# Side-chain swaps in a minibinder against a bacterial RidA-family protein

The starting design was an 83-residue helical minibinder, modelled with two of its helices against a bacterial protein of the RidA/YER057c/UK114 superfamily. All structures and outcomes described here were computed by prediction, not measured, and may differ from real binding.

Target sequence: MKNIAINSKKAPAASGGYSQATLIKDATKLLFISGQIPESADGYTPDGFEPQCRLVWANVIAQLEAAEMIVANLTKVTVFLSSREYADLNSAIRQEYLGESKPSLTVIITGIFDEKWLLEIEAVAAA

Starting binder: GDESAEGLSERERRELEVERAIERAAIAMLRSYLRMLARAKEDGDDEEEIEYLMRMIRNLIKRHPRYEDILMRILDRFMRALQ

The two are predicted to dock like this:
């Protein structure tokens, strides 16, 4: 399997730990990760953006692990934020979890299904 | 039992479960880097990839100071097994 970053010079450059597109070649598995919410296995949502964000990433990683995949297998990440005020911290924590991986990325400010949830992340992985 | 004490204990248990989930994710990431490091050494000691993976491991531990002890123990055990 090959995971190829594509950043055409005919369009705006990427900034901050993502690629403008990701080309996947010769994958034998695709994993579609439903929007992970900031909720523990027993249904608890912590207060504050940072613990919620770290918990959502823990939930994403749990799905990857169940599929015998790792963070480097992520090809697309979509982040839904409840407020613009979280944009910088979201970017910092995301890059912490991604390391040097640069999947394709979308970040949108929007209402989230439950008003106590400050973010939600869906993703796609390939191996 | 005392309902107020049970309420605080339930909240504390839930907060601990959140912390455990975050800890498990950090451990999973470290283990993934360590497996990649083992492969890099088997494939002829690609020094460029090894340096990259060691940088990723160092950064992971630095960014998770709350879990430094468990992450360092796992790393130390792995490094001893390589010797």
């Amino acid at each position: 399997m090959k995971n190829i970053a594509i950043n055409s010079k005919k369009a705006p450059a990427a900034s901050g730990g993502y690629s403008q597109a990701t080309l996947i070649k010769d994958a034998t598995k695709l994993l579609f990760i439903s929007g992970q919410i900031p909720e523990s296995a027993d249904g608890y949502t912590p207060d504050g953006f940072e613990p919620q964000c770290r918990l959502v990433w823990a939930n994403v990683i749990a799905q990857l692990e169940a599929a015998e995949m790792i963070v480097a297998n992520l090809t697309k990440v979509t982040v839904f934020l409840s407020s613009r005020e979280y944009a910088d911290l979201n970017s910092a924590i995301r890059q912490e979890y991604l390391g040097e991986s640069k999947p394709s990325l979308t970040v949108i400010i929007t209402g989230i299904f439950d008003e106590k949830w400050l973010l939600e992340i869906e993703a796609v992985a390939a191996a | 039992g005392d309902e107020s004490a049970e309420g605080l204990s339930e909240r504390e248990r839930r907060e601990l479960e959140v912390e455990r989930a975050i800890e498990r994710a950090a451990i999973a990431m470290l283990r993934s880097y360590l497996r990649m490091l083992a492969r890099a050494k088997e494939d002829g000691d690609d020094e460029e990839e090894i340096e990259y993976l060691m940088r990723m491991i160092r950064n992971l531990i630095k960014r998770h100071p709350r879990y430094e002890d468990i992450l360092m123990r796992i790393l130390d055990r792995f490094m001893r097994a390589l010797q």

On the binder's first helix, R14 and E15 lay against Y44 in a target loop, and V18 touched target Y44, P46 and L55. Further along, binder I22 met target R54, A25 met target A58 and I61, and M29 met target I61 and Y97. On the second helix, binder Y52 and M56 rested on target E100, R55 formed a salt bridge with it, and R63 lay against target E96. Every swap below was made in the binder.

## 1. E15->D + M29->N

For E15->D + M29->N, the predicted direction of binding was downward from the starting design. The swaps shortened the acid beside target Y44 and put a small amide where methionine had touched target I61 and Y97. The mutant could not be placed reliably, and the pair alone could not show which swap was responsible.

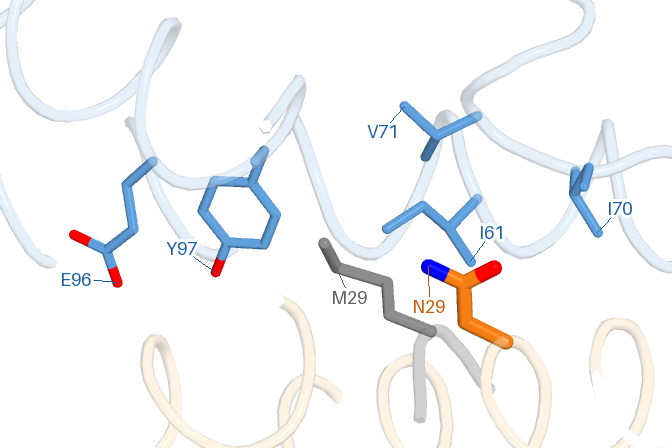
M29->N is shown near target I61, V71 and Y97, with the old side chain gray, the new one orange and target residues blue, as in all the close-ups. Each close-up shows one of several predicted models, with close polar atoms joined by dashes; the text counts only contacts that most of the models share.

## 2. M29->F

Once M29->F was in the sequence, predicted affinity was much lower, and no dependable binding arrangement emerged. Phenylalanine is hydrophobic like methionine, but broad and rigid. The space by target I61 and Y97 probably needed a chain that could bend to fit.

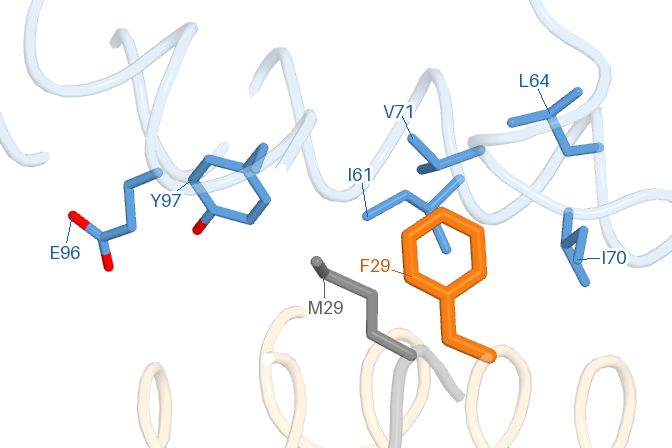
M29->F is shown among target I61, L64, V71 and Y97.

## 3. V18->K

With V18->K, modelled binding suffered severely. Valine had sat against target Y44, P46 and L55, a largely nonpolar patch. The lysine mutant's position was uncertain, but a long, charged side chain would plausibly be both crowded and poorly hydrated there.

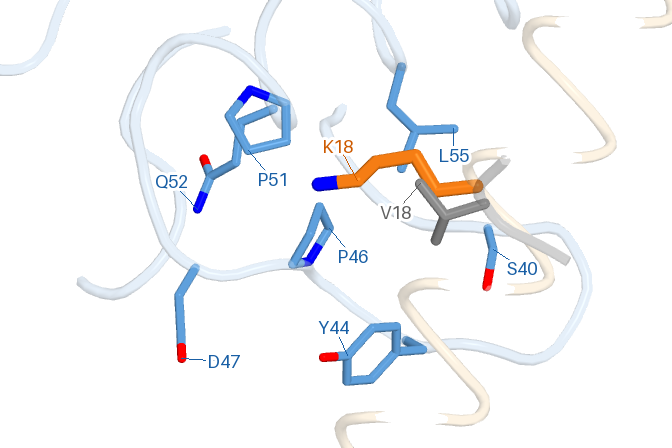
V18->K, with the mutant overlaid on the earlier design's pose, is shown near target Y44, P46 and L55.

## 4. V18->M

The V18->M mutant was predicted to bind worse than the best design so far, and again had no trustworthy placement. Methionine kept the nonpolar character and cost less than lysine had. Together, the two swaps suggested that target Y44, P46 and L55 suited a compact hydrophobic residue.

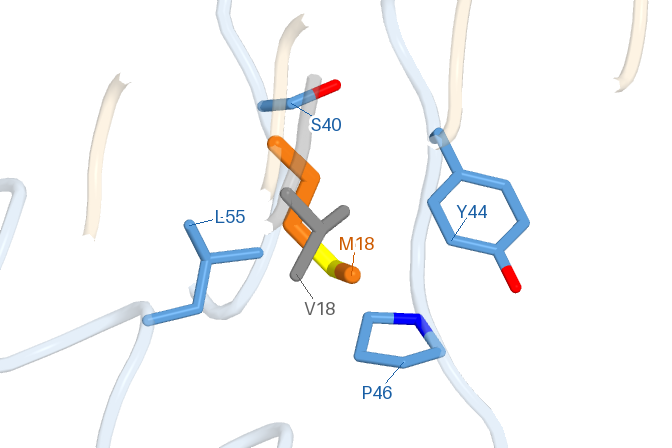
V18->M is shown beside target Y44, P46 and L55.

## 5. R14->Q + E15->D

For R14->Q + E15->D, computed binding moved upward. Glutamine kept arginine's contact with target Y44, while aspartate formed a hydrogen bond to that tyrosine where glutamate had only leaned on it. Elsewhere, binder R11 gained a salt bridge to target D47, binder N59 a hydrogen bond to target E100, and binder H64 a contact with target Y97.

The shorter side chains may have let the whole binder settle more closely, although neither could be credited separately. Both swaps were carried forward.

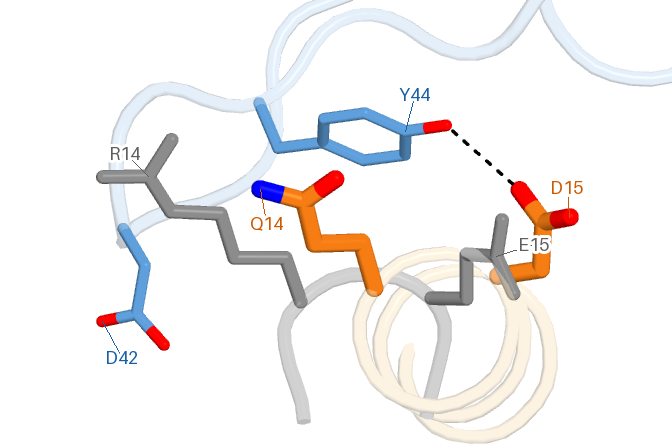
R14->Q + E15->D is shown beside target D42 and Y44.

## 6. Y33->M

With Y33->M in place, expected affinity was essentially unchanged. Tyrosine had rested on target I70, whereas methionine found no lasting partner, and binder R55 and N59 lost their bonds to target E100. These contacts were apparently dispensable in this setting. The swap was not kept.

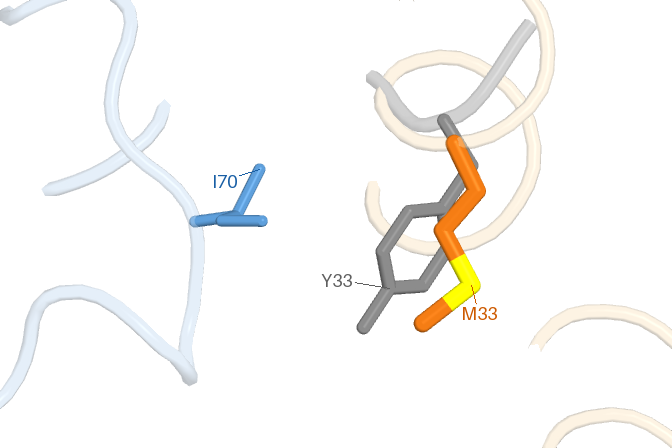
Y33->M is shown near target I70.

## 7. S32->I

Predicted binding suffered heavily with S32->I. Serine had only grazed target M69 and I70, and the isoleucine mutant could not be positioned with confidence. A larger, branched side chain may have had no room, so light contact did not necessarily signal a cavity to fill.

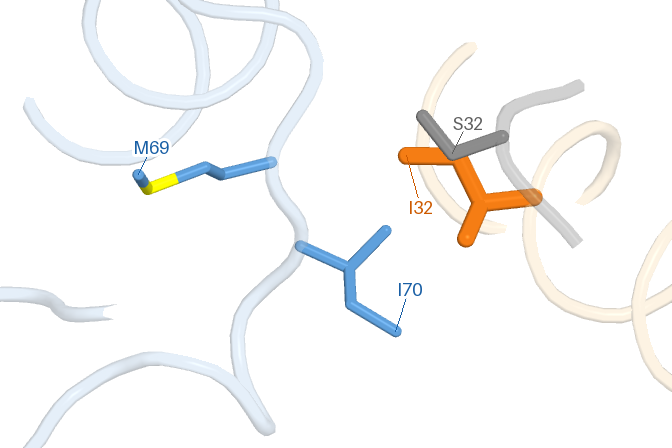
S32->I is shown beside target M69 and I70.

## 8. A28->L + R35->A

The A28->L + R35->A mutant was judged about equivalent to the best design so far in predicted binding. Leucine packed against target I61 and E65, which alanine had scarcely reached, and position 35 held no stable target contact before or after. Binder D15 added packing against target Y44, while binder N59 lost its hydrogen bond to target E100. The extra bulk was accommodated without net benefit, and neither swap was retained.

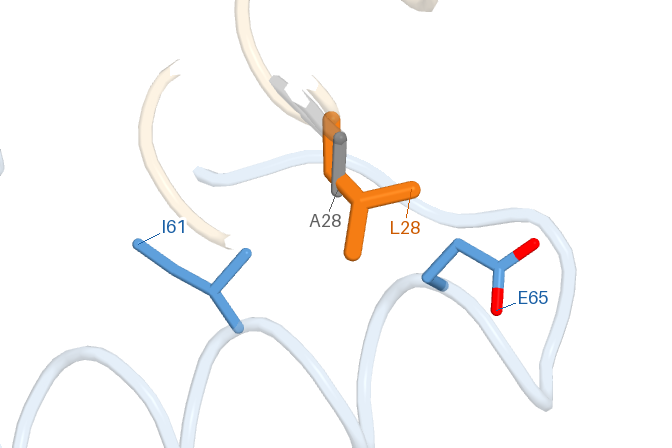
A28->L is shown against target I61 and E65.

## 9. R35->Q + M36->H

For R35->Q + M36->H, the modelled direction was downward. Position 35 stayed clear of the target, and histidine took over methionine's contact with target I70. Binder E17 and Y52 gained contacts with target D42 and A72 respectively, but binder N59 lost target E100 and binder H64 lost target Y97. The polar ring may have been a poorer partner for isoleucine and shifted the binder, though its effect was not isolated.

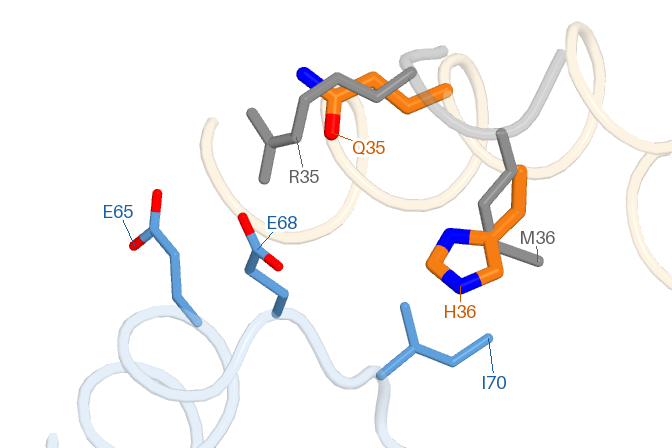
R35->Q + M36->H is shown near target E65, E68 and I70.

## 10. R55->H

Once R55->H was introduced, computed affinity stayed about level. The shorter histidine gave up arginine's salt bridge to target E100, while binder M29 gained a contact with target V71 and binder M36 left target I70. The bridge probably contributed little, as is common for charge pairs exposed to water. The swap was not adopted.

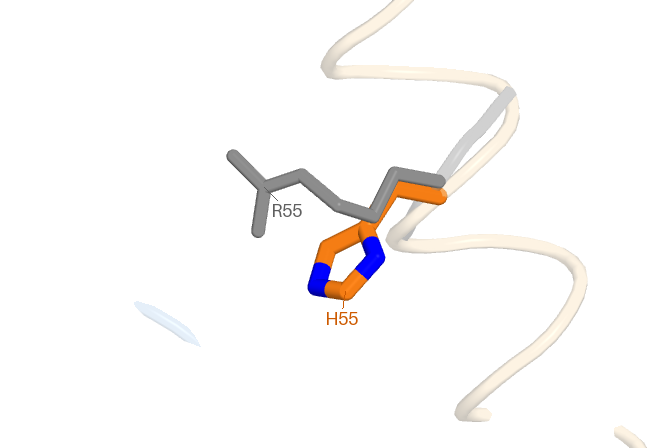
R55->H is shown with the old binder overlaid on the new pose and no target residue close enough to draw.

## 11. H64->F

With H64->F, predicted binding improved. Histidine, in the loop after the binder's second helix, had touched target Y97, and phenylalanine lay against both E96 and Y97. A nonpolar ring is cheaper to remove from water and packs well against tyrosine, which may explain the gain. This mutant became the best design so far.

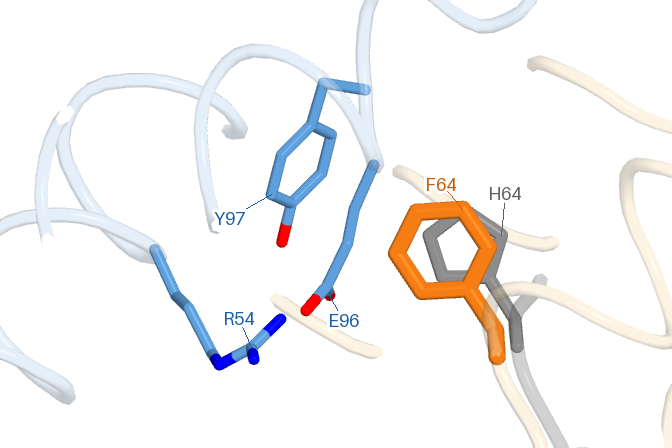
H64->F is shown with target R54, E96 and Y97.

## 12. M29->N

The M29->N mutant was predicted to bind far worse than the best design so far, and its placement was unreliable. Unlike in the first mutant, this swap now stood alone. A short, polar amide presumably could not replace methionine's hydrophobic packing on target I61 and Y97.

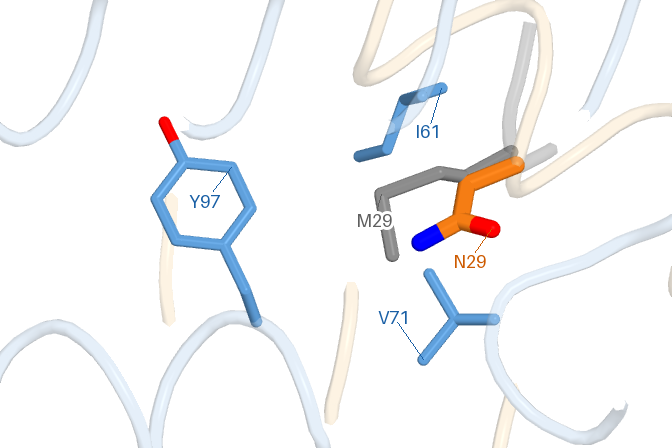
M29->N is shown near target I61, V71 and Y97.

## 13. A21->Q

For A21->Q, expected binding moved upward. Alanine had only brushed target L55 and A58. Glutamine packed along target L55 and hydrogen-bonded to target N59 and to the backbone of target A41. It appeared to suit the site because its carbon stem covered a nonpolar residue while its amide reached polar partners. The swap was carried forward.

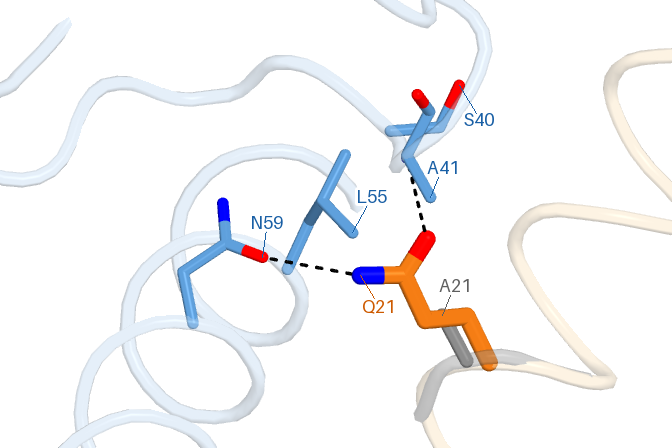
A21->Q is shown among target S40, A41, L55 and N59.

## 14. M29->N

When M29->N was made in the design carrying Q21, predicted affinity was again much lower. This time the mutant could be placed, and asparagine made only glancing contact with target I61 and V71, where methionine had packed against I61 and Y97. This supported the inference that the position needed nonpolar reach, and the new hydrogen bonds at binder position 21 did not make up for its loss.

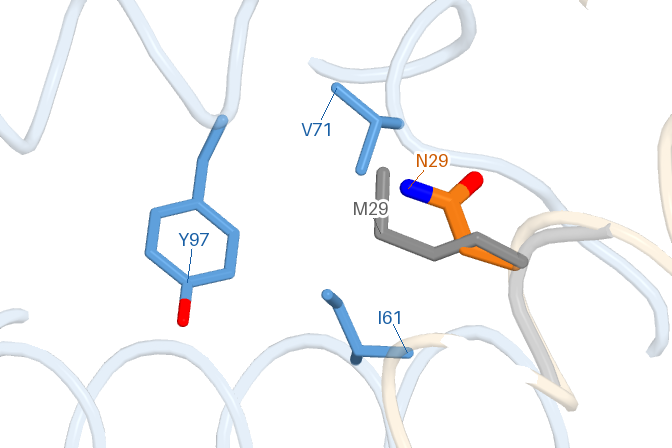
M29->N in the Q21-containing binder is shown near target I61, V71 and Y97.

## 15. M56->Q + Q83->N

Modelled binding was largely unaffected by M56->Q + Q83->N. At position 56, packing against target E100 gave way to a hydrogen bond with it, seemingly an even trade. The binder's terminal residue 83 had no persistent target contact in either form. Neither swap was kept.

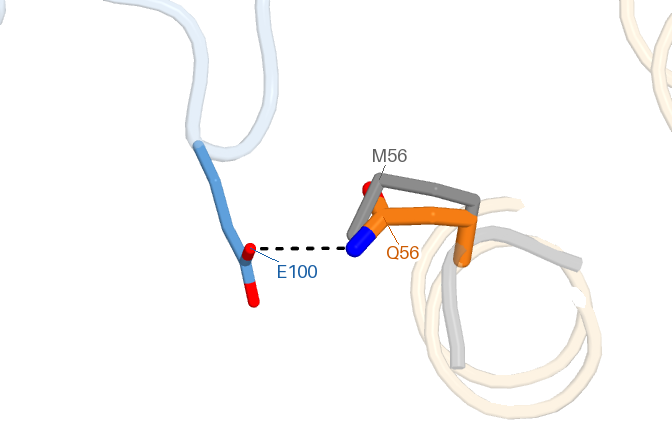
M56->Q is shown beside target E100.

## 16. Q14->L + A25->F

The Q14->L + A25->F mutant was judged far worse than the best design so far in predicted binding, and no reliable arrangement was found. Glutamine had lain on target Y44, and alanine against A58 and I61 of a target helix. A phenyl ring in the space of a methyl group could have forced the helices apart, but a contribution from leucine could not be excluded.

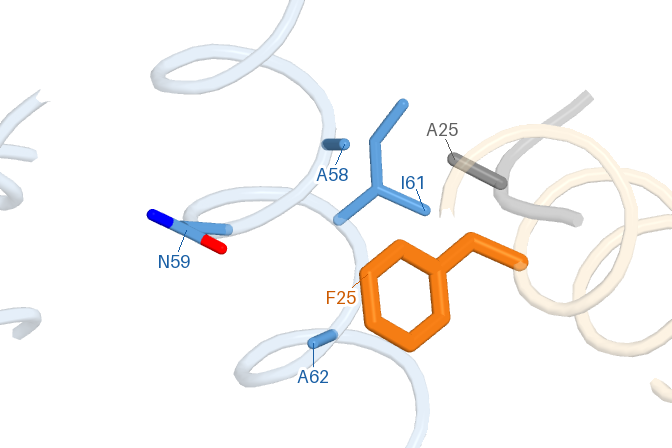
A25->F is shown near target A58, N59, I61 and A62.

## 17. R11->Q + M36->S

For R11->Q + M36->S, the predicted direction was downward. Neutral glutamine hardly reached target D47, with which arginine had formed a salt bridge, and serine lost methionine's contact with target I70. Either loss could have mattered. Both mutants with a polar residue at binder position 36 had now fared worse, although each carried a second swap.

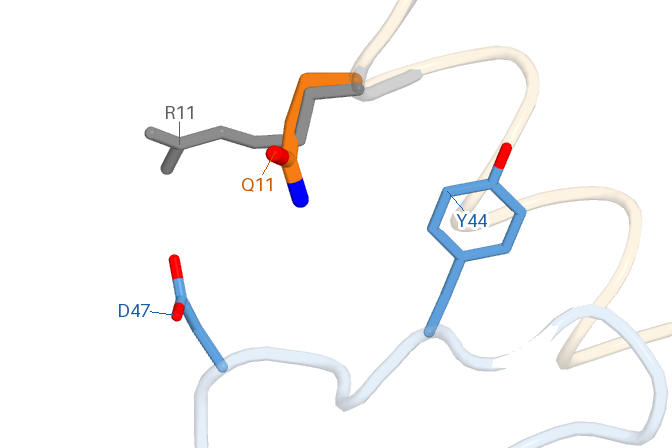
R11->Q is shown near target Y44 and D47.

## 18. R11->K

Once R11->K was in the sequence, expected affinity was about the same. Lysine preserved the salt bridge to target D47, suggesting that either long, positive side chain could serve there. Arginine was retained.

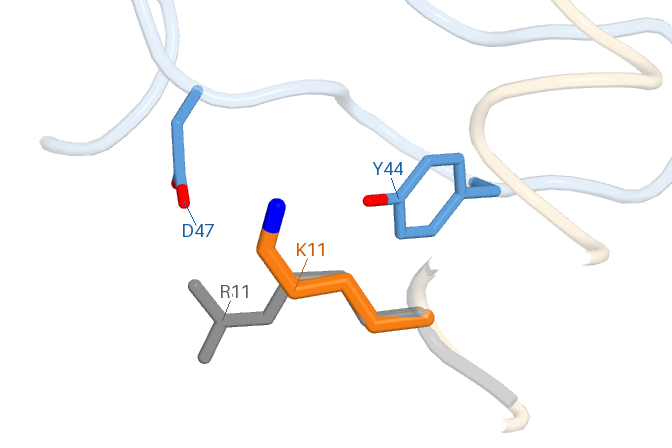
R11->K is shown near target Y44 and D47.

## The final design

The best design overall carried R14->Q + E15->D + A21->Q + H64->F. It was predicted to bind far better than the starting design, and its interface was modelled with confidence.

Final binder: GDESAEGLSERERQDLEVERQIERAAIAMLRSYLRMLARAKEDGDDEEEIEYLMRMIRNLIKRFPRYEDILMRILDRFMRALQ

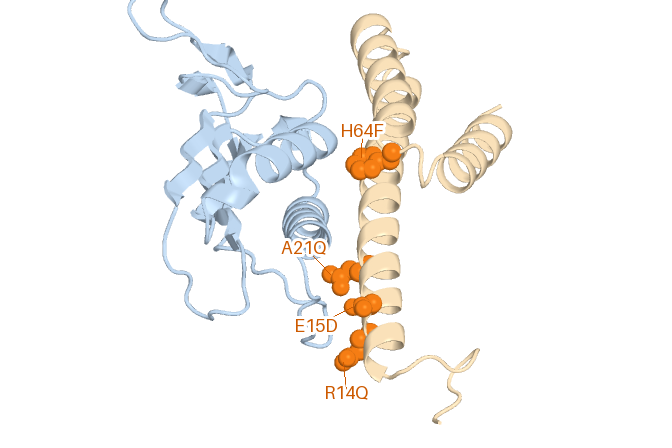
The whole final complex is shown with the target pale blue, the binder pale orange and the side chains that differ from the start as orange spheres.

## What the predictions favor for this target

The predictions favored a closely fitted nonpolar stripe on the binder's first helix: compact V18 against target Y44, P46 and L55, and flexible M29 against target I61 and Y97. Binder I22 and A25 lay between them, although the case for a small residue at 25 rested on a paired swap.

Around this stripe, they favored glutamine at binder position 21, reaching target N59 and the A41 backbone, and phenylalanine at 64, against target Y97. Binder Q14 and D15 were favored as a pair beside target Y44. More tentatively, the models preferred a positive charge at binder position 11, facing target D47, and methionine at 36, facing target I70. Individual contacts with target E100 could be lost or exchanged with little predicted effect.

The changes to avoid were longer or charged side chains at binder position 18, a short polar residue or rigid ring at 29, and added bulk at 32 and probably 25.